An arginine stood in the middle of the site on this target, a SUKH-3 domain containing protein from Myxococcaceae. The loops around it presented a proline ring, exposed backbone and acidic side chains, and against them lay a helical minibinder of 65 residues. All structures and effects on binding described here came from computation, and none was measured.

Target sequence: MGKLSEVARARLVSAGWKPGRDVHEQVVVWRDALKAQGGFEIFPAAERVLSEFGGLDIKQGGPGITARRQSFVLDPIVGIRDRDFLRRYEKFLGVELYPIGRTFEDDMLLVVASDGRVFGVTEGVYLIGIGIVDAMDALLVGRMSKFLGGAPGA

Starting binder sequence: MDKEIVELVEKFMETDDPSLVKGFDPEDGIKKLDEVEKANNDPKIMKAVTKLMNQYFQIKFEQEQ

Structure prediction before any mutation:
Amino acid sequence: MGKLSEVARARLVSAGWKPGRDVHEQVVVWRDALKAQGGFEIFPAAERVLSEFGGLDIKQGGPGITARRQSFVLDPIVGIRDRDFLRRYEKFLGVELYPIGRTFEDDMLLVVASDGRVFGVTEGVYLIGIGIVDAMDALLVGRMSKFLGGAPGA
Amino acid sequence: MDKEIVELVEKFMETDDPSLVKGFDPEDGIKKLDEVEKANNDPKIMKAVTKLMNQYFQIKFEQEQ
Repeated sequence: MGKLSEVARARLVSAGWKPGRDVHEQVVVWRDALKAQGGFEIFPAAERVLSEFGGLDIKQGGPGITARRQSFVLDPIVGIRDRDFLRRYEKFLGVELYPIGRTFEDDMLLVVASDGRVFGVTEGVYLIGIGIVDAMDALLVGRMSKFLGGAPGA
Repeated sequence: MDKEIVELVEKFMETDDPSLVKGFDPEDGIKKLDEVEKANNDPKIMKAVTKLMNQYFQIKFEQEQ
């Protein structure tokens, strides 16, 4: 595991994560549903993220280090209807995106890029982490995400 | 619970104006917003608190530049 703080690691363990976690059978179910109903093609970075972290549900709150800690869930179904919404951000970012969950309090769609970066998408796009471990740490400890741009118009 | 921070949250919910945070020291604003959050379960209030708290964090970041 990369740079996961001890606090973030403990929160993940409490939520059901452990080293070697692999929900690959569930990932197959999600992949097929998102392809058939959502028009998404899974890529290796999304498969890896969902195999290790898919299904985790984190309840938290309060001020973190540089941002409010939000509750979030890692469930790609939450974005199954967002193919067209995400296509504009894919063009803006120059990468393919796959939904992996959402935050609760500000209702941000969580997505992973084909290069492993993790973004939050709402009325704009924010870089949450350069990889899933960095992003999980940022969400769990409350670290500021980087605003990259507003919603693409046309 | 601090009357001024409650009024700030209510006014932000009406106006969506992030400049309203200027009435507090950022550290104090964050602390008081946490108190509002602990006292409330309304999703609209939680969203406002999230945005305002993050605005105070942004101000702290800029002051440290």

In the starting model, the target's Arg68 formed a salt bridge with Glu37 on the binder's second helix and a hydrogen bond with Thr50 on its third. Binder residues Ile30, Asp34, Met53 and Phe57 gathered around the target's Pro63. Each variant was made from the running best and compared with it.

The mutation Q58L was predicted to be harmless, ranking about level with the start. On the binder's third helix, Gln58 had only grazed the target's Met144, whereas leucine rested against it, a natural pairing of nonpolar side chains. Binder residues Lys47 and Thr50 also gained contact with the target's Glu105. The added packing brought no evident advantage, and the mutation was not kept.

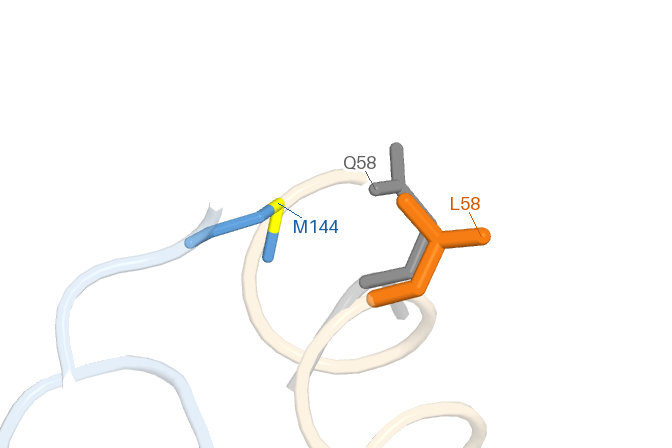
Q58L beside the target's Met144, with the old side chain in gray, the new one in orange and the target in blue. Here and below, any dashes link polar atoms that lie close in one sampled model; the text follows the consensus of the predictions, so the two can differ.

With T50N, predicted affinity increased. Thr50 had hydrogen-bonded to the target's Arg68 and lain against Arg68, Gln70 and Asp106. Asparagine packed against the target's Arg68 and Glu105 while forming hydrogen bonds to Gln70, Asp106 and the backbone of Glu105. An amide reaches farther than a threonine hydroxyl and has separate donor and acceptor groups, which probably suited this polar patch.

Elsewhere, the binder's Asn54 traded its hydrogen bond to the target's Arg68 backbone for one to Asp106, the binder's Glu37 let go of the target's Gly62 backbone, and the binder's Phe61 met the target's Met144. This variant became the running best.

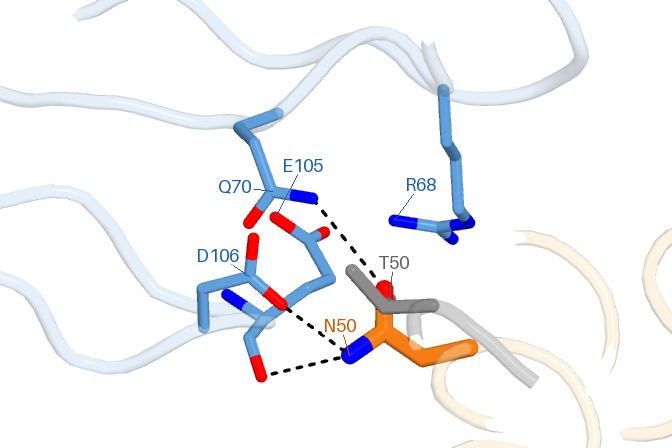
T50N among target residues Arg68, Gln70, Glu105 and Asp106.

The variant E37G+M53Y scored far below the running best. In the binder, Glu37 had paired with the charge of the target's Arg68, and Met53 had lain against both that arginine and the target's Pro63. The variant could not be placed reliably on the target, so its contacts were unknown. Glycine cannot form a salt bridge and tends to loosen a helix, while tyrosine is bulkier and less pliable than methionine; either could have been responsible.

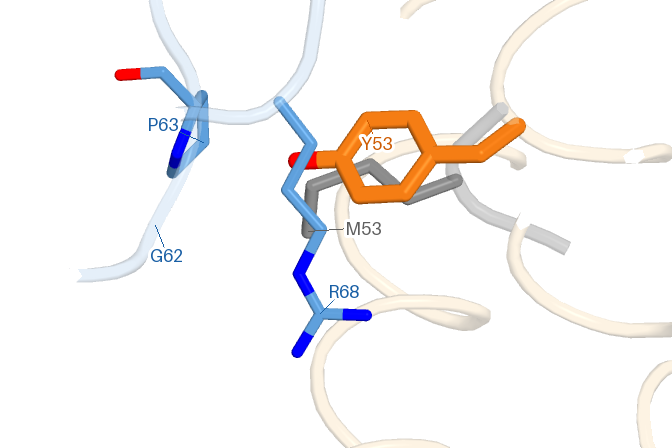
M53Y with target residues Gly62, Pro63 and Arg68.

E37Y, made alone, was predicted to bind much more weakly. It replaced the carboxylate facing the target's Arg68 with a large neutral ring, and no dependable binding arrangement emerged. Aromatic rings can stack on arginine, but this position seemed to need the negative charge, the slimmer shape of glutamate, or both.

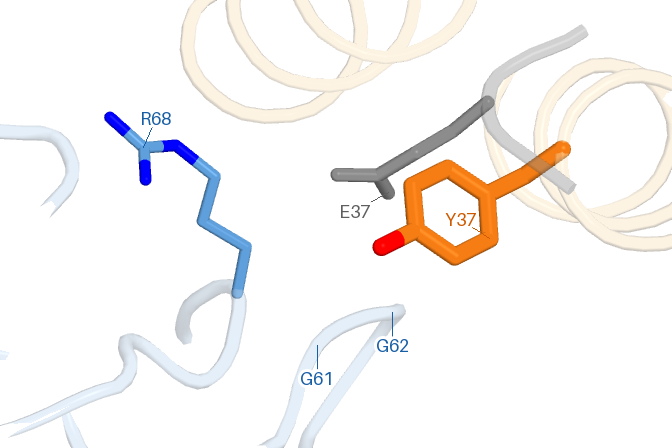
E37Y near target residues Gly61, Gly62 and Arg68.

For V6I+D16G+G29A, predicted affinity was essentially unchanged. These binder positions lay in the first helix, a loop and the second helix, respectively, and none touched the target consistently before or after mutation. The binder appeared to tolerate the set, but it was not carried forward.

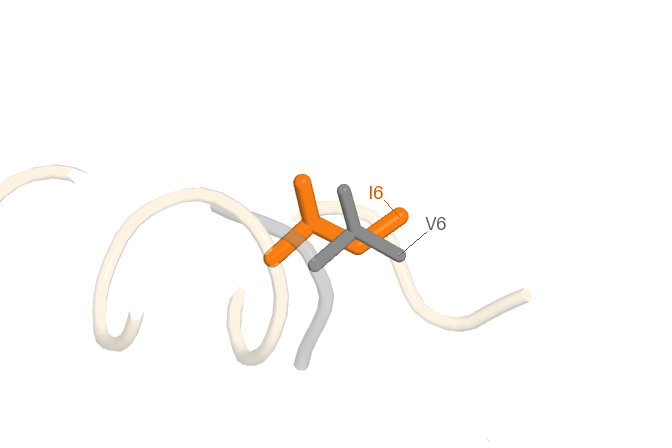
V6I in the binder, with no target residue close enough to be drawn.

The combination E7K+Y56F+F61K ranked better and became the running best. Binder positions 7, in the first helix, and 56, in the third, made no lasting contact with the target in either form. Lys61 lay against the target's Met144 as phenylalanine had, something the hydrocarbon stem of lysine allows.

The binder's Asn54 returned from the target's Asp106 to the Arg68 backbone. Its Asn50 lost the hydrogen bonds to the target's Gln70 and Glu105 backbone, and was now bonded to Arg68 and Asp106. These shifts did not obviously explain the gain. A less negative binder might have suited the acidic part of the site, but no mutation could be credited individually.

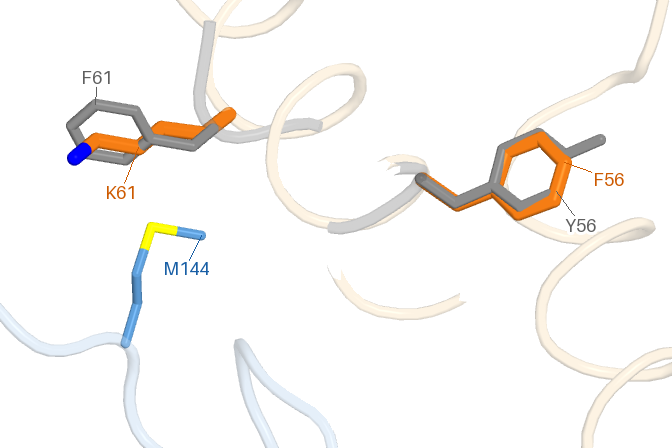
F61K and Y56F, shown with the target's Met144.

Predicted affinity decreased sharply with E37Q+M53K+F57I. The original binder residues had supplied the salt bridge to the target's Arg68 and much of the cover for its Pro63, with Phe57 extending over the target's Thr66 and Ala67. The modelled complex was too uncertain to show what replaced them. Glutamine removed a charge, lysine brought a positive one near the arginine, and isoleucine offered less surface than the ring, all plausible contributors.

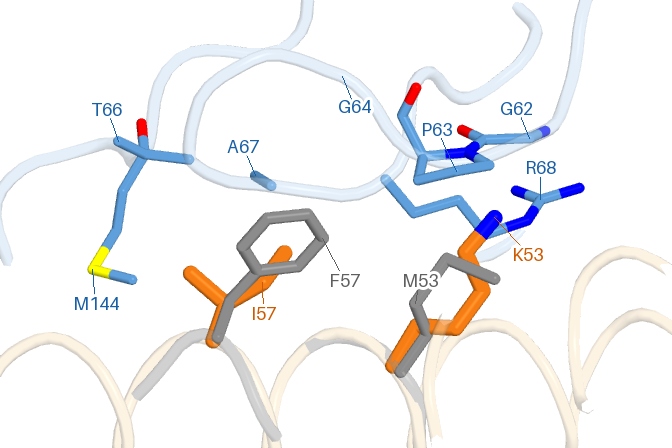
F57I and M53K, overlaid on the earlier design's pose, with target residues including Pro63, Thr66, Ala67 and Arg68.

The single mutation D34M was predicted to be very harmful. Asp34, on the binder's second helix, had sat against the target's Pro63, and with methionine the binder found no well-defined position. A nonpolar side chain might seem the better partner for proline, but the result suggested that the shortness or polarity of aspartate mattered in a way the packing alone did not reveal.

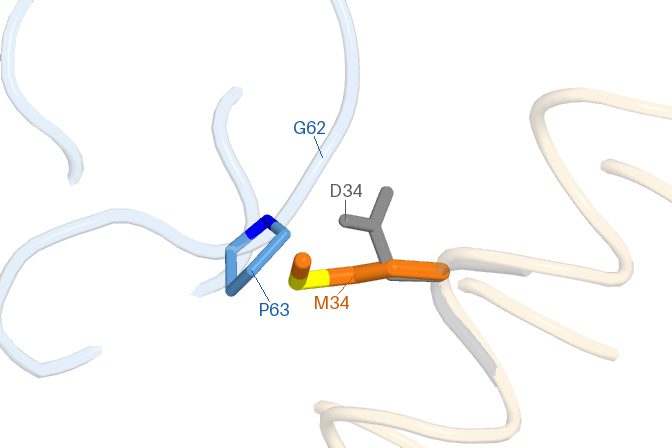
D34M, overlaid on the earlier design's pose, beside the target's Gly62 and Pro63.

E37P ranked far worse than the running best. The acid that had paired with the target's Arg68 was gone, and no trustworthy complex was obtained. Proline also lacks the backbone amide hydrogen that a helix uses, so it may have distorted the binder's second helix as well as removing the salt bridge.

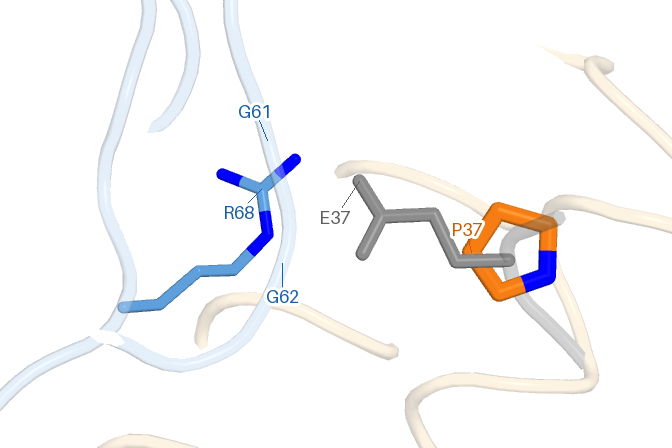
E37P, superimposed on the earlier design's pose, with target residues Gly61, Gly62 and Arg68.

The variant N54Y+Q58M+K61R was predicted to bind far more weakly. Along the binder's third helix, Asn54 had hydrogen-bonded to the target's Arg68 backbone, Gln58 had brushed the target's Met144, and Lys61 had leaned on that methionine. New contacts could not be assigned with confidence. Exchanging a small backbone-binding amide for a bulky ring was a reasonable suspect, though its effect was not separated from the others.

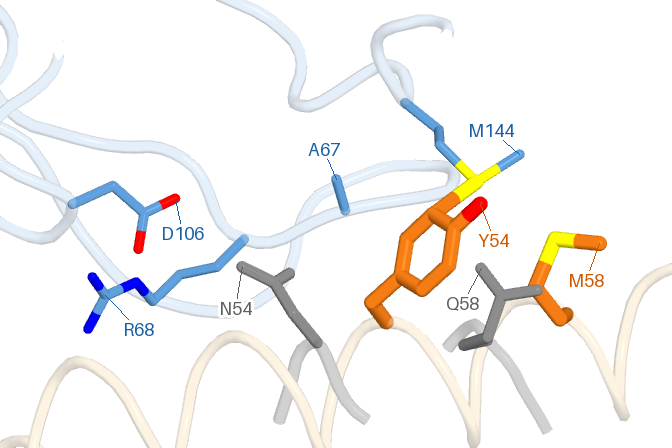
N54Y and Q58M with target residues Ala67, Arg68, Asp106 and Met144.

M1P, at the binder's amino terminus, scored far below the running best. Neither methionine nor proline had a stable contact with the target. At the interface, the binder's Asn50 regained its hydrogen bond to the target's Glu105 backbone, and the binder's Asn54 switched from the target's Arg68 backbone to Asp106. Similar shifts had accompanied the favorable T50N, so the contacts left this large drop unexplained.

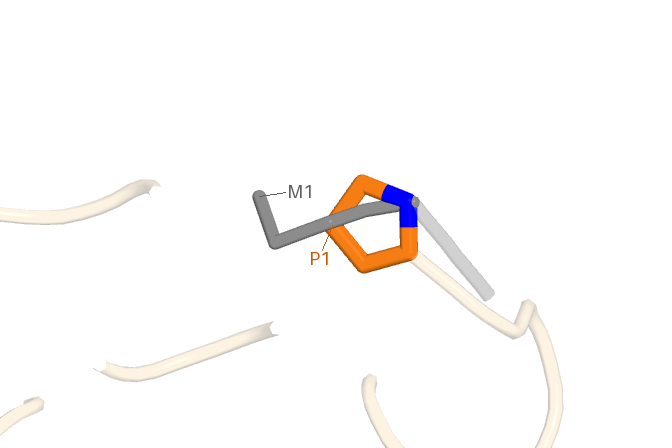
M1P in the binder, with no target residue near enough to appear.

Together, D34S+F57I greatly decreased predicted affinity. The binder's Asp34 and Phe57 had approached the target's Pro63 from different helices, and without them the binding geometry was unresolved. Both replacements were smaller and may have left the proline poorly covered, although the loss could not be divided between them.

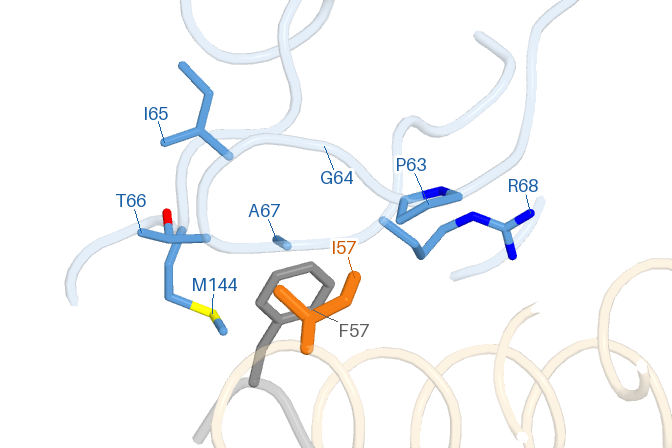
F57I facing the target's loop from Pro63 to Arg68, with Met144 also drawn.

The pair D34Y+N50A ranked much worse. Here the contacts could be read: the binder's Tyr34 still touched the target's Pro63 and also reached Gly62, whose backbone regained a hydrogen bond from the binder's Glu37. Ala50 remained against the target's Arg68 and Glu105 but could not make asparagine's hydrogen bonds to Arg68 and Asp106. Losing those bonds may have outweighed the new contacts, or tyrosine may have carried a cost of its own.

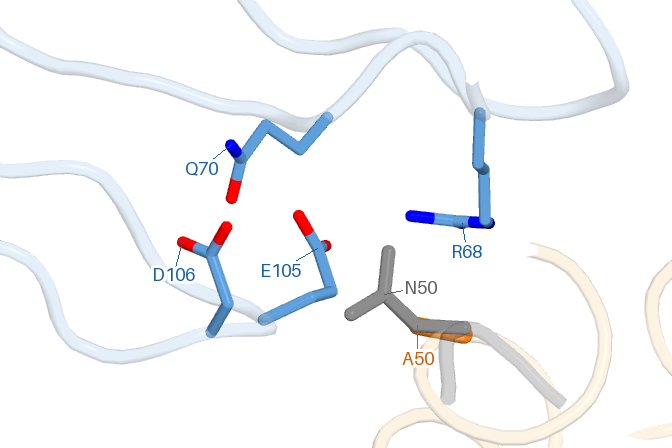
N50A among target residues Arg68, Gln70, Glu105 and Asp106.

D34E+F57W was predicted to be strongly harmful. Each mutation preserved the chemical class of a binder residue bordering the target's Pro63 while enlarging it, yet no convincing bound arrangement resulted. An acid and an aromatic ring were therefore not sufficient, and the fit around the proline probably depended on size at one or both positions.

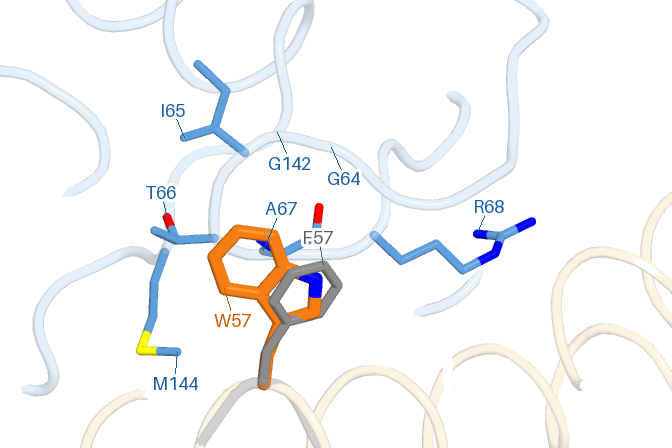
F57W, overlaid on the earlier design's pose, with the target's Gly64 to Arg68, Gly142 and Met144.

The reversion N50T scored far below the running best. Threonine kept a hydrogen bond to the target's Arg68 and lay against Arg68 and Gln70, but the bond to Asp106 and the packing against Glu105 disappeared. The binder's Phe57 gained contact with the target's Ile65, evidently without making up the difference. Asparagine had now outranked threonine in two backgrounds, supporting the inference that its reach toward the target's acidic residues was useful.

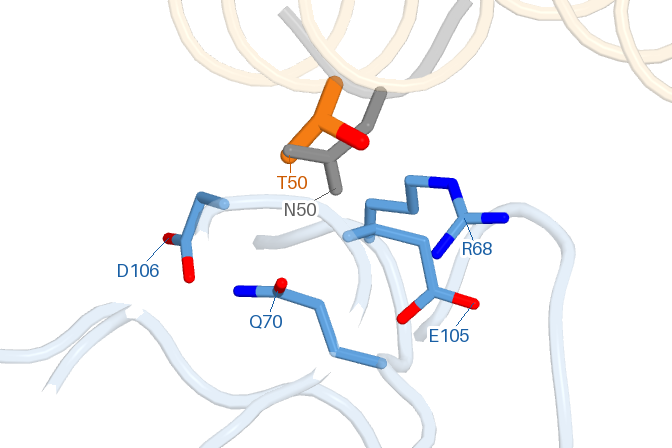
N50T with target residues Arg68, Gln70, Glu105 and Asp106.

With M46F+N54S+F57R, the binder was predicted to bind much more weakly. On its third helix, Met46 had only skimmed the target's Arg68 and Glu105, Asn54 had held the Arg68 backbone, and Phe57 had covered the target's Pro63, Thr66 and Ala67. The variant's placement was too doubtful to interpret. Serine may have been too short for the backbone bond, arginine unsuited to the ring's packing role, or the new phenylalanine too bulky.

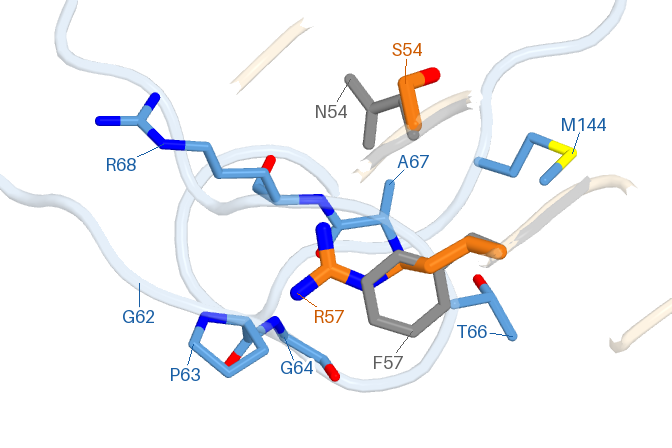
F57R and N54S, superimposed on the earlier design's pose, with target residues including Pro63, Thr66, Ala67 and Arg68.

The variant D16G+N41P was predicted to bind more tightly and became the running best. Both positions lay in binder loops and had no persistent contact with the target before or after. However, Pro43 and Lys47, near the start of the binder's third helix, now packed against the target's Phe104. Proline restricts the backbone and might have settled the preceding loop so as to present them to the ring. D16G had appeared earlier in a neutral combination, which hinted at a role for N41P without isolating it.

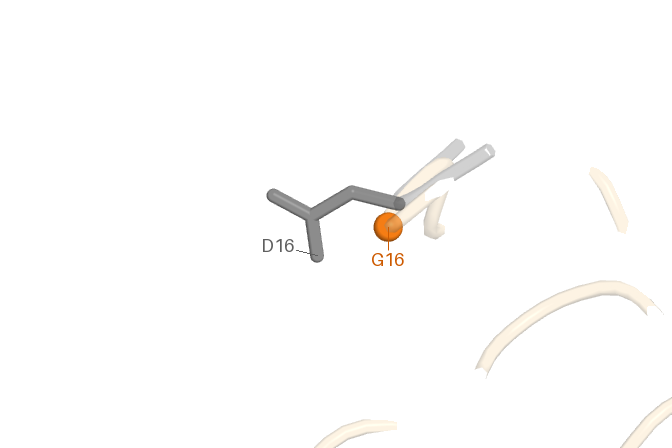
D16G in the binder, with no target residue close enough to be shown.

That variant was the best overall. It carried E7K+D16G+N41P+T50N+Y56F+F61K, ranked far better than the starting design, and had a confidently predicted interface.

Final binder sequence: MDKEIVKLVEKFMETGDPSLVKGFDPEDGIKKLDEVEKANPDPKIMKAVNKLMNQFFQIKKEQEQ

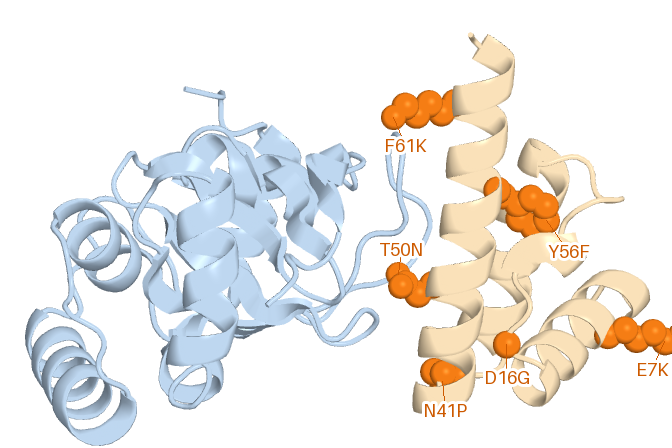
The whole final complex, with the target in pale blue, the binder in pale orange and the side chains that differ from the start as orange spheres.

The predictions favored a binder that met the target's Arg68 with complementary polar groups: glutamate at binder position 37 for the salt bridge, asparagine at 50 to bond with both the arginine and the target's Asp106, and asparagine at 54 for the arginine's backbone. Around the target's Pro63, they favored the binder's nonpolar Ile30, short acidic Asp34, flexible Met53 and aromatic Phe57. Single mutations supported the choices at 34, 37 and 50, whereas 53, 54 and 57 were changed only in combinations and 30 was never varied. At the edges, the hydrocarbon portions of the binder's Pro43 and Lys47 covered the target's Phe104, and its Lys61 met the target's Met144.

The changes to avoid, by these predictions, were removing the acid at binder position 37, shortening the side chain at 50, and altering the size or charge of the residues enclosing the target's proline. Positions away from the interface also deserved care, since mutations there ranged from helpful to, in the case of an amino-terminal proline, very harmful in their predicted effect.